Designing a minibinder for a Marinobacter protein-tyrosine-phosphatase

Target sequence: MFREFIQNNYGSRKGLLYYQFDGLLQKLGLYRQRLPSDIGRVVFVCHGNICRSALAEAIFKQHCDLDATSLGLDTTSGKPANPRLMKVAKKKANIDLSAHRTTSLKDYECRPTDLFVCMEIRHIRKLRKLGYTNPCVLLGSFGDSRLWRINDPYSANDLFMERTVDNIIYHSTKLAENFKR

Starting binder: QNFFEDAIKEFKAQGASEDEIKDLIKFFIKLQDGEIDFEDFEKNGEKSDDPLIQRYARLFKNSPAFLDFFDFLRA

Here is the predicted structure of the unmutated complex.
Amino acid sequence: MFREFIQNNYGSRKGLLYYQFDGLLQKLGLYRQRLPSDIGRVVFVCHGNICRSALAEAIFKQHCDLDATSLGLDTTSGKPANPRLMKVAKKKANIDLSAHRTTSLKDYECRPTDLFVCMEIRHIRKLRKLGYTNPCVLLGSFGDSRLWRINDPYSANDLFMERTVDNIIYHSTKLAENFKR
Amino acid sequence: QNFFEDAIKEFKAQGASEDEIKDLIKFFIKLQDGEIDFEDFEKNGEKSDDPLIQRYARLFKNSPAFLDFFDFLRA
């Protein structure tokens, strides 16, 4: 019963703790969410580029003509989107991710006007540790949200996968609204 | 209730300096980034040979939010 509550709402015990820690960092003001004035491309970033960033890229492209791509911080290039994620995206929003292929950091060519749109604060830390100086923002900061972190749904139950898909659709749409005139 | 806020609040109540609080936050970052294994810290932190790790484990374990959450699951 209580284990199900955690799994349904945070994905896992570790997901709950990471959600709370990102909440602390957010509250402390250590990661300001500020869009730069000159953005040539949006780059959605997550761990594997098979769930969160794959969907965010697809939703963003439906709502905005600004160039967009996605990458995974720990993946190999050329893999399809996650089958469970694809089924939920098709069911909930008629989104077809069948053409999605992962991009690893090795195959990513950074542009000076790229904006990184991350799911977790630690994605920002990883990019900074690797020497990227481009602006970074959190997808979950666009629209209404108490906490910005979007936990990884990969190993989570179906309910958490569905909620994550809903959240990514919402926040990606809200992000795209910033680029419409 | 936030587990990490409770740990910081307790550390302050014990007289921790601003630098000691910054070091605690850096430790939490290492936990999140996987430089320190959380499950090992949760299980073995209080038995660590490192007195700072021992102290941090007690702060985390004594959090009211942590106690409510984990005691509920184990009860």

All structures and binding effects here come from computation, not from experiment.

1. Q: The starting binder is the first template, or best design so far. Its Ile29, in helix 2, touches target Phe21 and Arg125. Is the Ile29 to Tyr variant a poorer binder? A: No, it is predicted to be about equivalent, and the template stays. Tyr keeps both partners and reaches target Leu25, to no evident benefit.

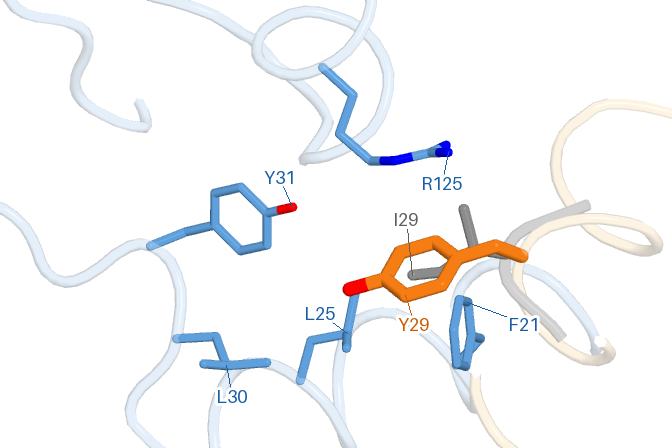
Ile29 to Tyr near target Phe21, Leu25 and Arg125, with the old side chain gray, the new one orange and target residues blue. Throughout, dashed lines are the polar contacts of just the one model drawn; the text follows the consensus of the predictions, so the two can differ.

2. Q: Binder Phe72, in helix 5, rests against target Phe2. Is Phe72 to Met affinity-enhancing, affinity-reducing or neutral? A: Neutral in the prediction, so the template stays. Met touches target Phe2 and Ile6 while binder Phe69 trades both for Leu17, perhaps an even exchange.

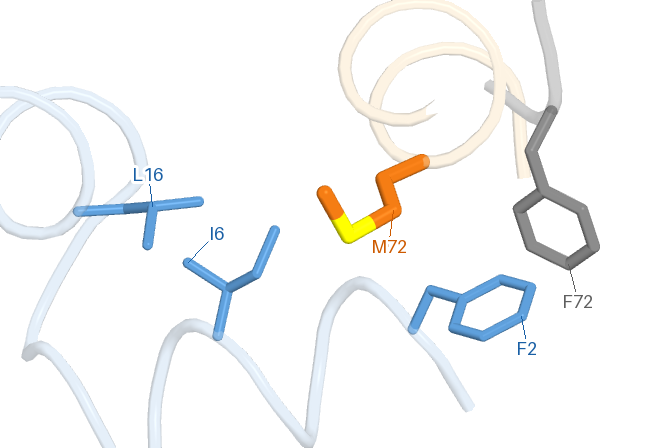
Phe72 to Met near target Phe2, Ile6 and Leu16, with the template overlaid on the new pose.

3. Q: Binder Phe4 (helix 1) touches target Leu17, Gln20 and Phe21; Ile29 touches Phe21 and Arg125; Phe69 touches Phe2, Ile6 and Leu16. Would you keep a variant combining Phe4 to Gln, Ile29 to Glu and Phe69 to Leu? A: Drop it; predicted binding suffers greatly. No reliable pose emerges. Polar groups probably suit this greasy surface poorly, though no substitution can be blamed individually.

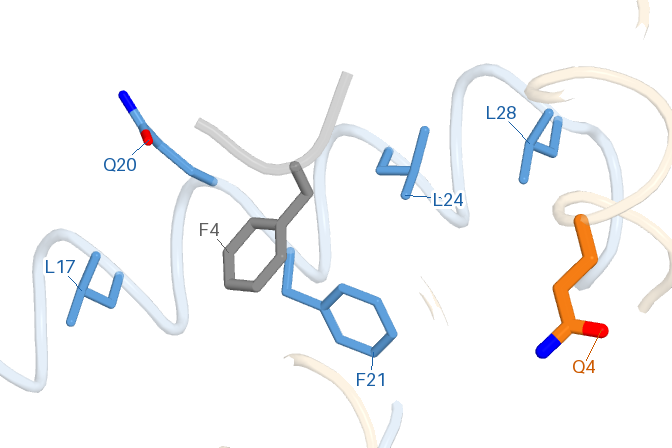
Phe4 to Gln near target Leu17, Gln20 and Phe21, overlaid on the template's pose.

4. Q: Claim: changing binder Ile29 to Thr, beside target Phe21 and Arg125, improves on the template. Agree or disagree? A: Agree, it is predicted to bind better and becomes the template. Thr keeps both partners. Elsewhere, binder Phe69 gains target Leu17 and binder Phe72 gains Arg13, while some contacts lapse. The contacts offer no clear explanation.

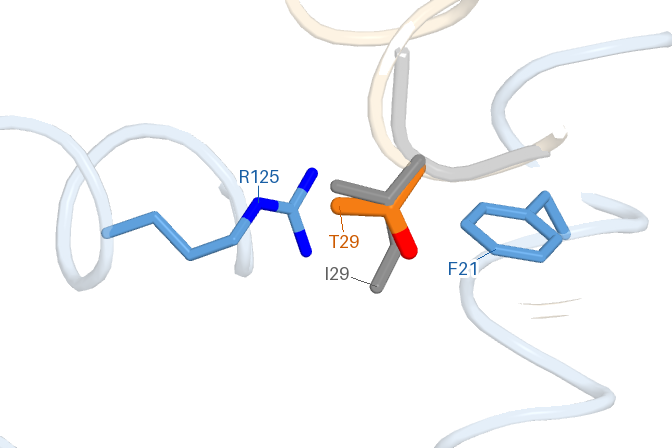
Ile29 to Thr beside target Phe21 and Arg125.

5. Q: Binder Phe4 lies against target Leu17, Gln20 and Phe21, Phe28 meets Phe21, and Phe70 has no steady partner. Should Phe4 to Ile, Phe28 to Met and Phe70 to Ala together keep, gain or lose binding? A: They are likely to gain binding, giving a new template. Ile4 adds target Leu24, Met28 retains Phe21, and Ala70 stays unengaged. Binder Ile25 now reaches target Phe21 and Leu24, suggesting that slimmer side chains let the helices nest more closely.

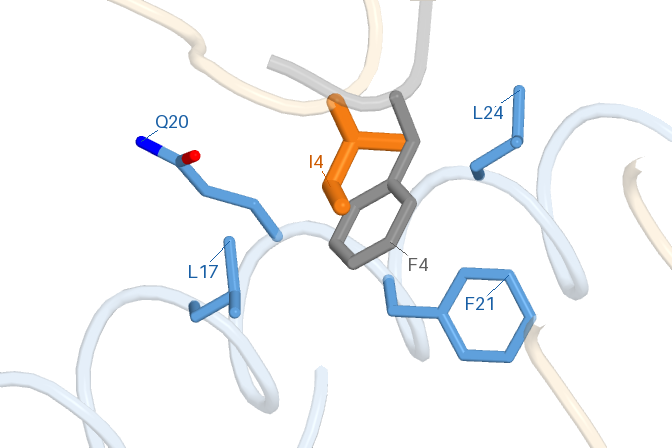
Phe4 to Ile among target Leu17, Gln20, Phe21 and Leu24.

6. Q: Consider Phe3 to Leu, where the binder's ring touches target Leu16 and its backbone hydrogen-bonds to Gln20. Does it raise, lower or preserve binding? A: It raises predicted binding and is carried forward. Leu keeps the backbone bond and switches to target Leu17, where a smaller hydrophobic group may fit more comfortably.

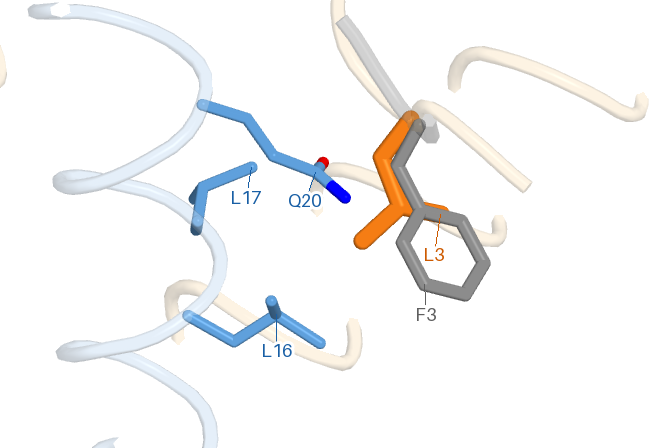
Phe3 to Leu near target Leu16, Leu17 and Gln20.

7. Q: Binder Asn2 touches target Gln20, loop residue Glu35 forms a salt bridge with Lys129, and Leu73 meets Leu17 and Tyr18. Do Asn2 to Thr, Glu35 to Leu and Leu73 to Tyr make a poorer binder? A: Yes, a far poorer one in the model, so the template stays. Thr2 still meets target Gln20, but Leu35 cannot pair with Lys129 and Tyr73 loses Tyr18. Either loss could contribute.

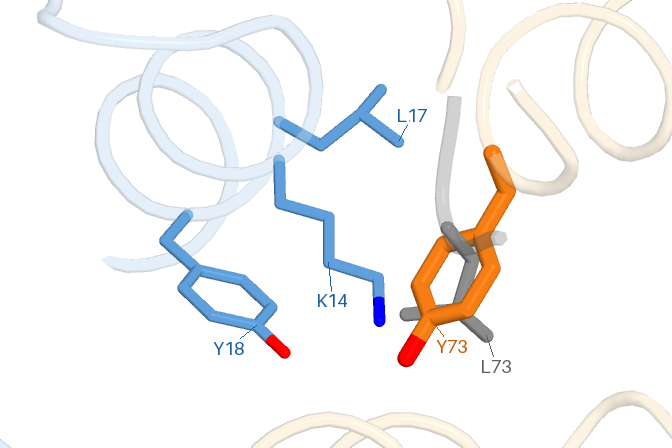
Leu73 to Tyr near target Lys14, Leu17 and Tyr18.

8. Q: Binder Asn2 meets target Gln20, Ile25 covers Phe21 and Leu24, and Phe72 touches Ile6, Arg13 and Leu17. How would you classify Asn2 to Asp with Ile25 to Ser and Phe72 to Leu? A: Strongly affinity-reducing by prediction, and discarded. The binder cannot be placed with confidence, plausibly because two hydrophobic anchors shrink at once.

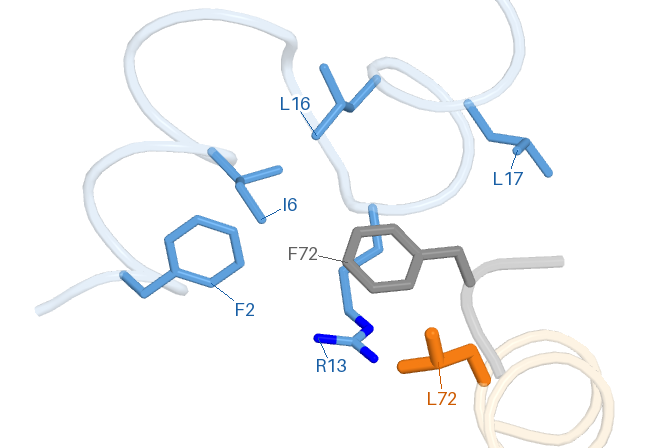
Phe72 to Leu near target Ile6, Arg13 and Leu17, overlaid on the template's pose.

9. Q: Binder Phe69 now leans on target Leu17. Would you keep or drop Phe69 to Val? A: Drop it; modelled binding falls sharply. The binder shifts, and Val only grazes target Ile6 and Leu16. It is probably too short to replace the ring, and it also favors helices less.

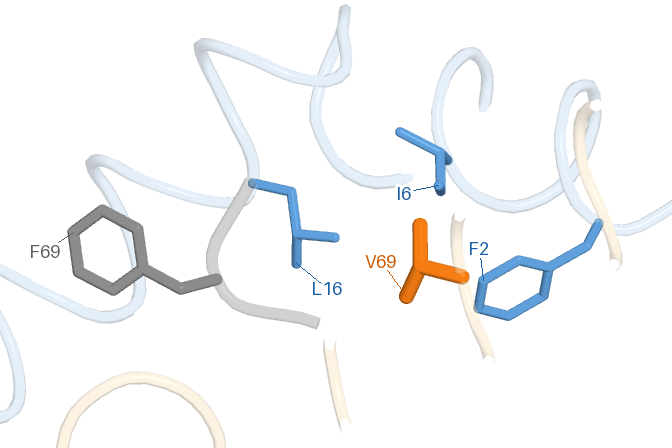
Phe69 to Val near target Phe2, Ile6 and Leu16, with the template overlaid on the new pose.

10. Q: Binder Ala7 and Phe11 (helix 1) and Asn62 (helix 4) have no lasting target contact. Claim: Ala7 to Met, Phe11 to Tyr and Asn62 to Thr together beat the template. Agree or disagree? A: Agree, predicted binding improves, and this is the new template. None of them engages the target, yet binder Gln32 gains contact with target Arg122, Phe72 with Leu16, and Leu73 with Lys14. The effect may be indirect, through the binder's own fold.

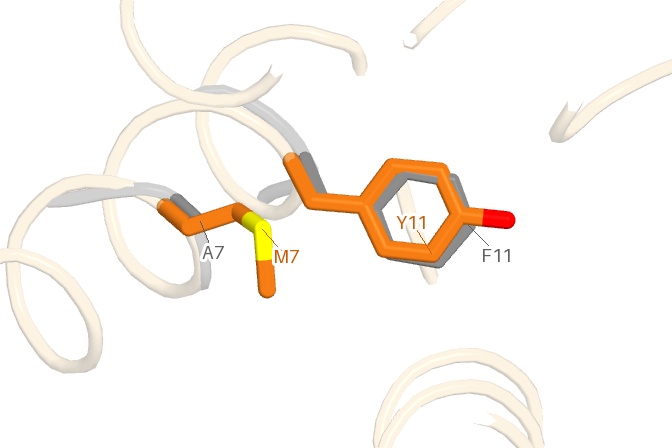
Ala7 to Met and Phe11 to Tyr, with no target residue near enough to draw.

11. Q: Binder Glu35 pairs with target Lys129, Phe69 touches Leu17, and Phe72 spans Met1, Ile6, Arg13, Leu16 and Leu17. Are Glu35 to Arg, Phe69 to Tyr and Phe72 to Leu together expected to keep, gain or lose binding? A: They are likely to lose a great deal, so the template stays. Tyr69 retains target Leu17, but Arg35 brings positive charge close to Lys129, and Leu72 reaches only Arg13 and Leu17. Repulsion and lost packing may both matter.

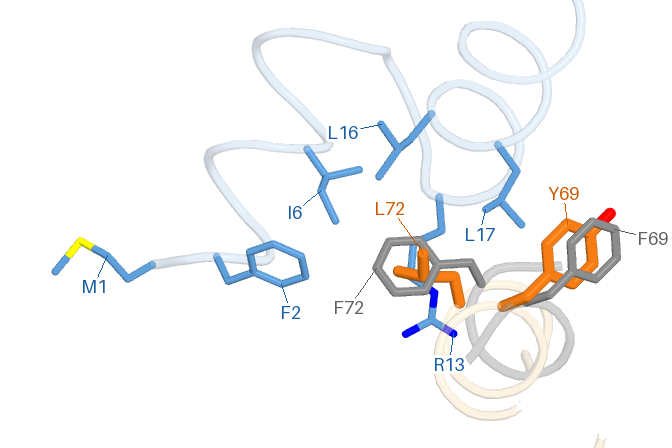
Phe72 to Leu and Phe69 to Tyr near target Ile6, Arg13, Leu16 and Leu17.

12. Q: Consider Ile4 to Phe, where the binder touches target Leu17, Gln20, Phe21 and Leu24. Does it raise, lower or preserve binding? A: It lowers predicted binding and is dropped. The restored ring misses target Leu24, and binder Ile25 loses Phe21 and Leu24, perhaps crowded away. This suggests Ile4 contributed to the gain in variant 5.

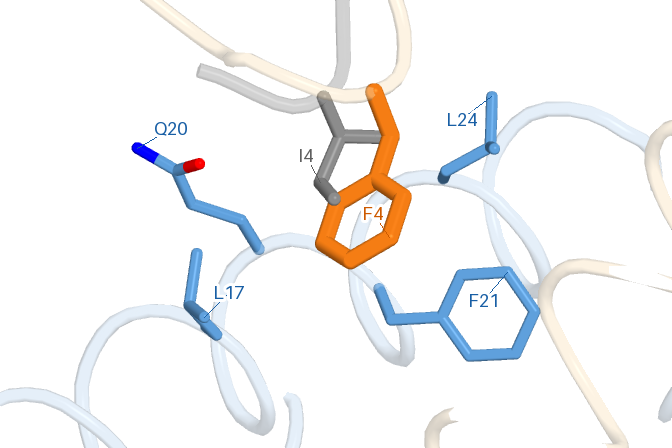
Ile4 to Phe among target Leu17, Gln20, Phe21 and Leu24.

13. Q: Binder Asp33, in helix 2, forms salt bridges with target Arg125 and Lys129. Is the Asp33 to Ala variant a poorer binder? A: Yes, it is computed to be much poorer, and the template stays. Ala merely brushes Arg125, and the missing negative charge beside this basic patch is the likely cause.

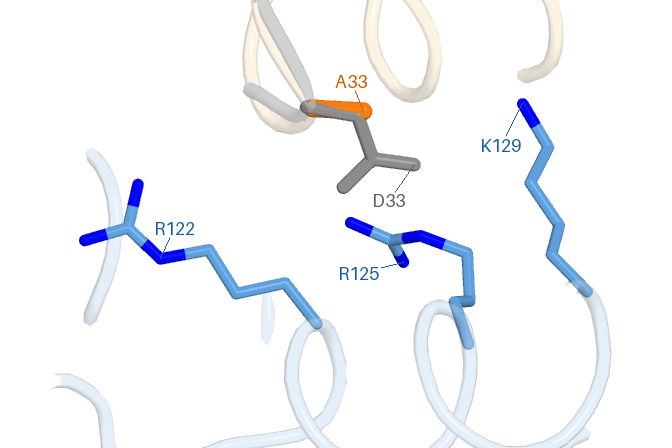
Asp33 to Ala near target Arg122, Arg125 and Lys129.

14. Q: Binder Glu5, in helix 1, makes a salt bridge to target Lys27. Is Glu5 to Asp affinity-enhancing, affinity-reducing or neutral? A: Neutral by prediction, leaving the template unchanged. The shorter Asp holds no steady contact, so this bridge seems dispensable.

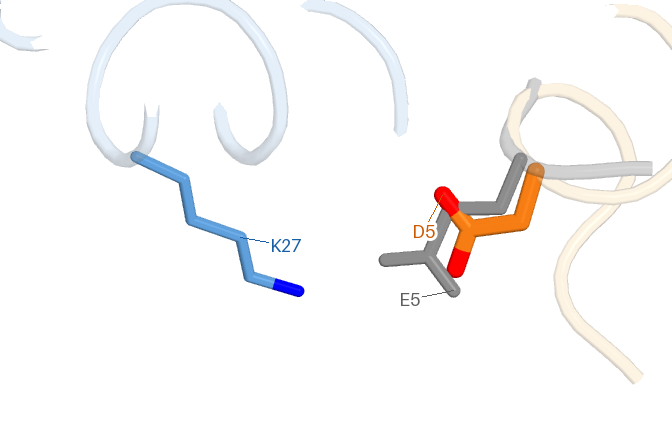
Glu5 to Asp near target Lys27.

15. Q: Binder Gln32, in helix 2, nestles against target Tyr18, Phe21 and Arg122, hydrogen-bonding to Asp22 and Arg125 and, through its backbone, to Arg122. Would you keep Gln32 to Tyr? A: Drop it; predicted binding suffers badly. Tyr adds contacts, including target Leu25, but loses the bond to Arg125. Binder Ile4, Ile25 and Thr29 also lose partners, suggesting that the bulky ring disturbs the surrounding fit.

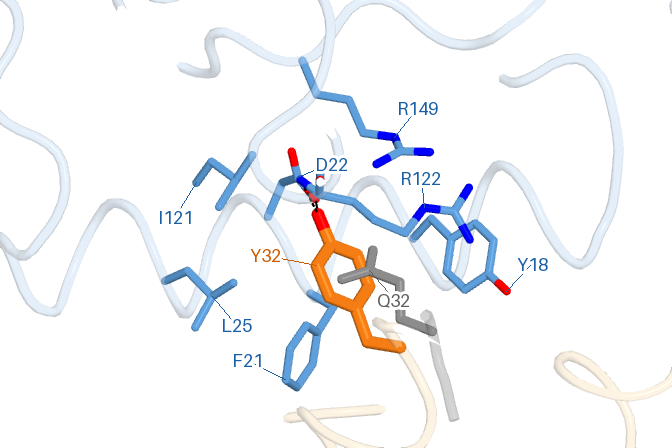
Gln32 to Tyr among target Tyr18, Phe21, Asp22, Leu25 and Arg122.

16. Q: Binder Met28 touches target Phe21, Phe72 spreads across Met1, Ile6, Arg13, Leu16 and Leu17, and Leu73 meets Lys14, Leu17 and Tyr18. Claim: Met28 to Gln, Phe72 to Leu and Leu73 to Gln improve on the template. Agree or disagree? A: Disagree; the variant is predicted to bind far worse and is discarded. It finds no dependable pose, probably because so much hydrophobic surface is removed together.

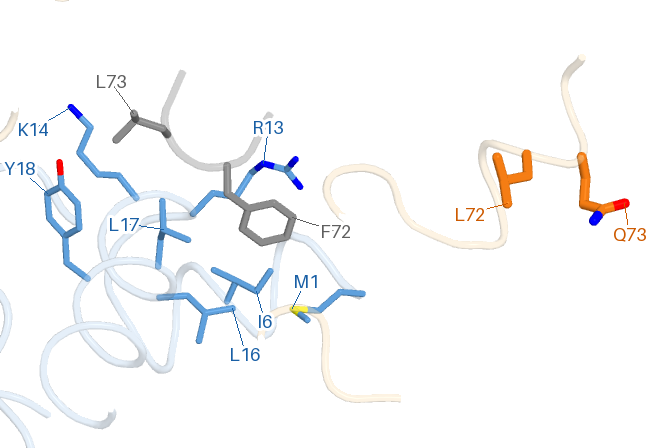
Phe72 to Leu and Leu73 to Gln near target Arg13, Lys14, Leu17 and Tyr18, overlaid on the template's pose.

17. Q: Binder Gln1 hydrogen-bonds through its backbone to target Gln20. Is Gln1 to Asn expected to keep, gain or lose binding? A: It is likely to keep it, and the template stays. Asn makes the same bond, which presumably depends little on the side chain.

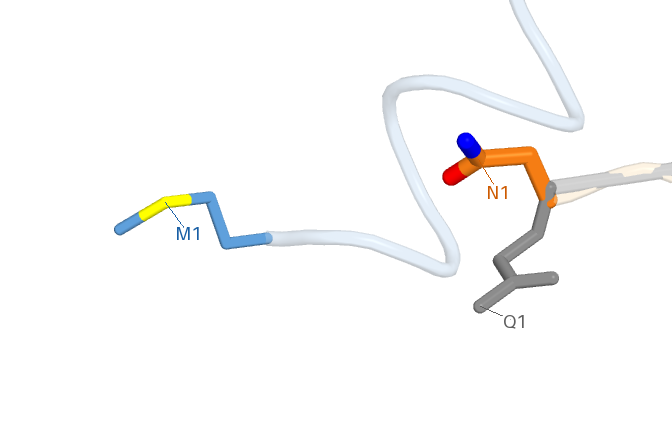
Gln1 to Asn near target Met1.

18. Q: Consider Phe69 to Glu, at the binder's helix 5 contact with target Leu17. Does it raise, lower or preserve binding? A: It greatly lowers predicted binding and is dropped. The pose moves, Glu meets target Arg3 instead, and binder Leu3 also loses Leu17. As with Val, the large hydrophobic ring appears to be missed.

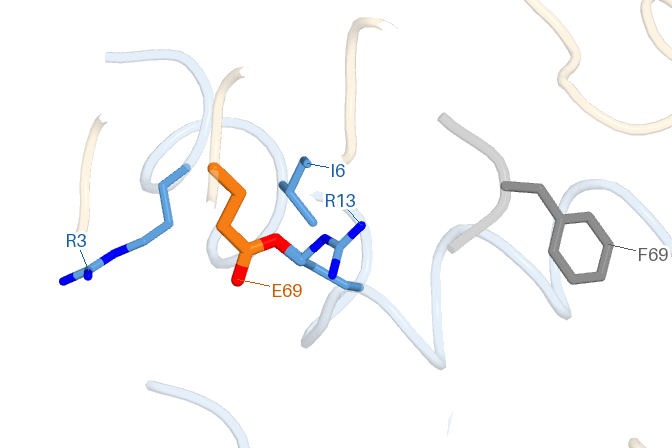
Phe69 to Glu near target Arg3, Ile6 and Arg13, with the template overlaid on the new pose.

The best design is variant 10, which carries the substitutions of variants 4, 5 and 6 along with its own. It is predicted to bind far better than the starting binder, with a confidently modelled interface.

Final binder: QNLIEDMIKEYKAQGASEDEIKDLIKFMTKLQDGEIDFEDFEKNGEKSDDPLIQRYARLFKTSPAFLDFADFLRA

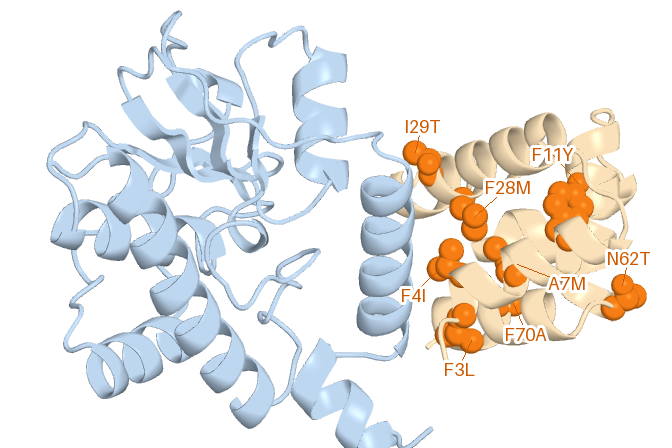
The final complex, with the target pale blue, the binder pale orange and side chains that differ from the start as orange spheres.

The predictions favor a binder that covers the target's hydrophobic stretch of Leu17, Phe21 and Leu24 with aliphatic side chains. Leu3 and Ile4 each do better than Phe, supported by binder Ile25 and Met28, and the small Thr is preferred at position 29. In helix 5, they favor the Phe69 ring against target Leu17, with Phe72 and Leu73 alongside. Position 72 tolerates Met early on, while Leu appears there only in combinations that fare badly.

On the polar side, they favor binder Gln32 hydrogen-bonding to target Asp22 and Arg125, and an acidic Asp33 facing Arg125 and Lys129. Binder Glu35 probably helps too, though it is never changed alone. Positions 1 and 5 accept conservative substitutions. The changes to avoid are bulky rings at binder positions 4 and 32, a small or charged residue at 69, loss of negative charge near the target's basic patch, and making several hydrophobic contacts polar at once.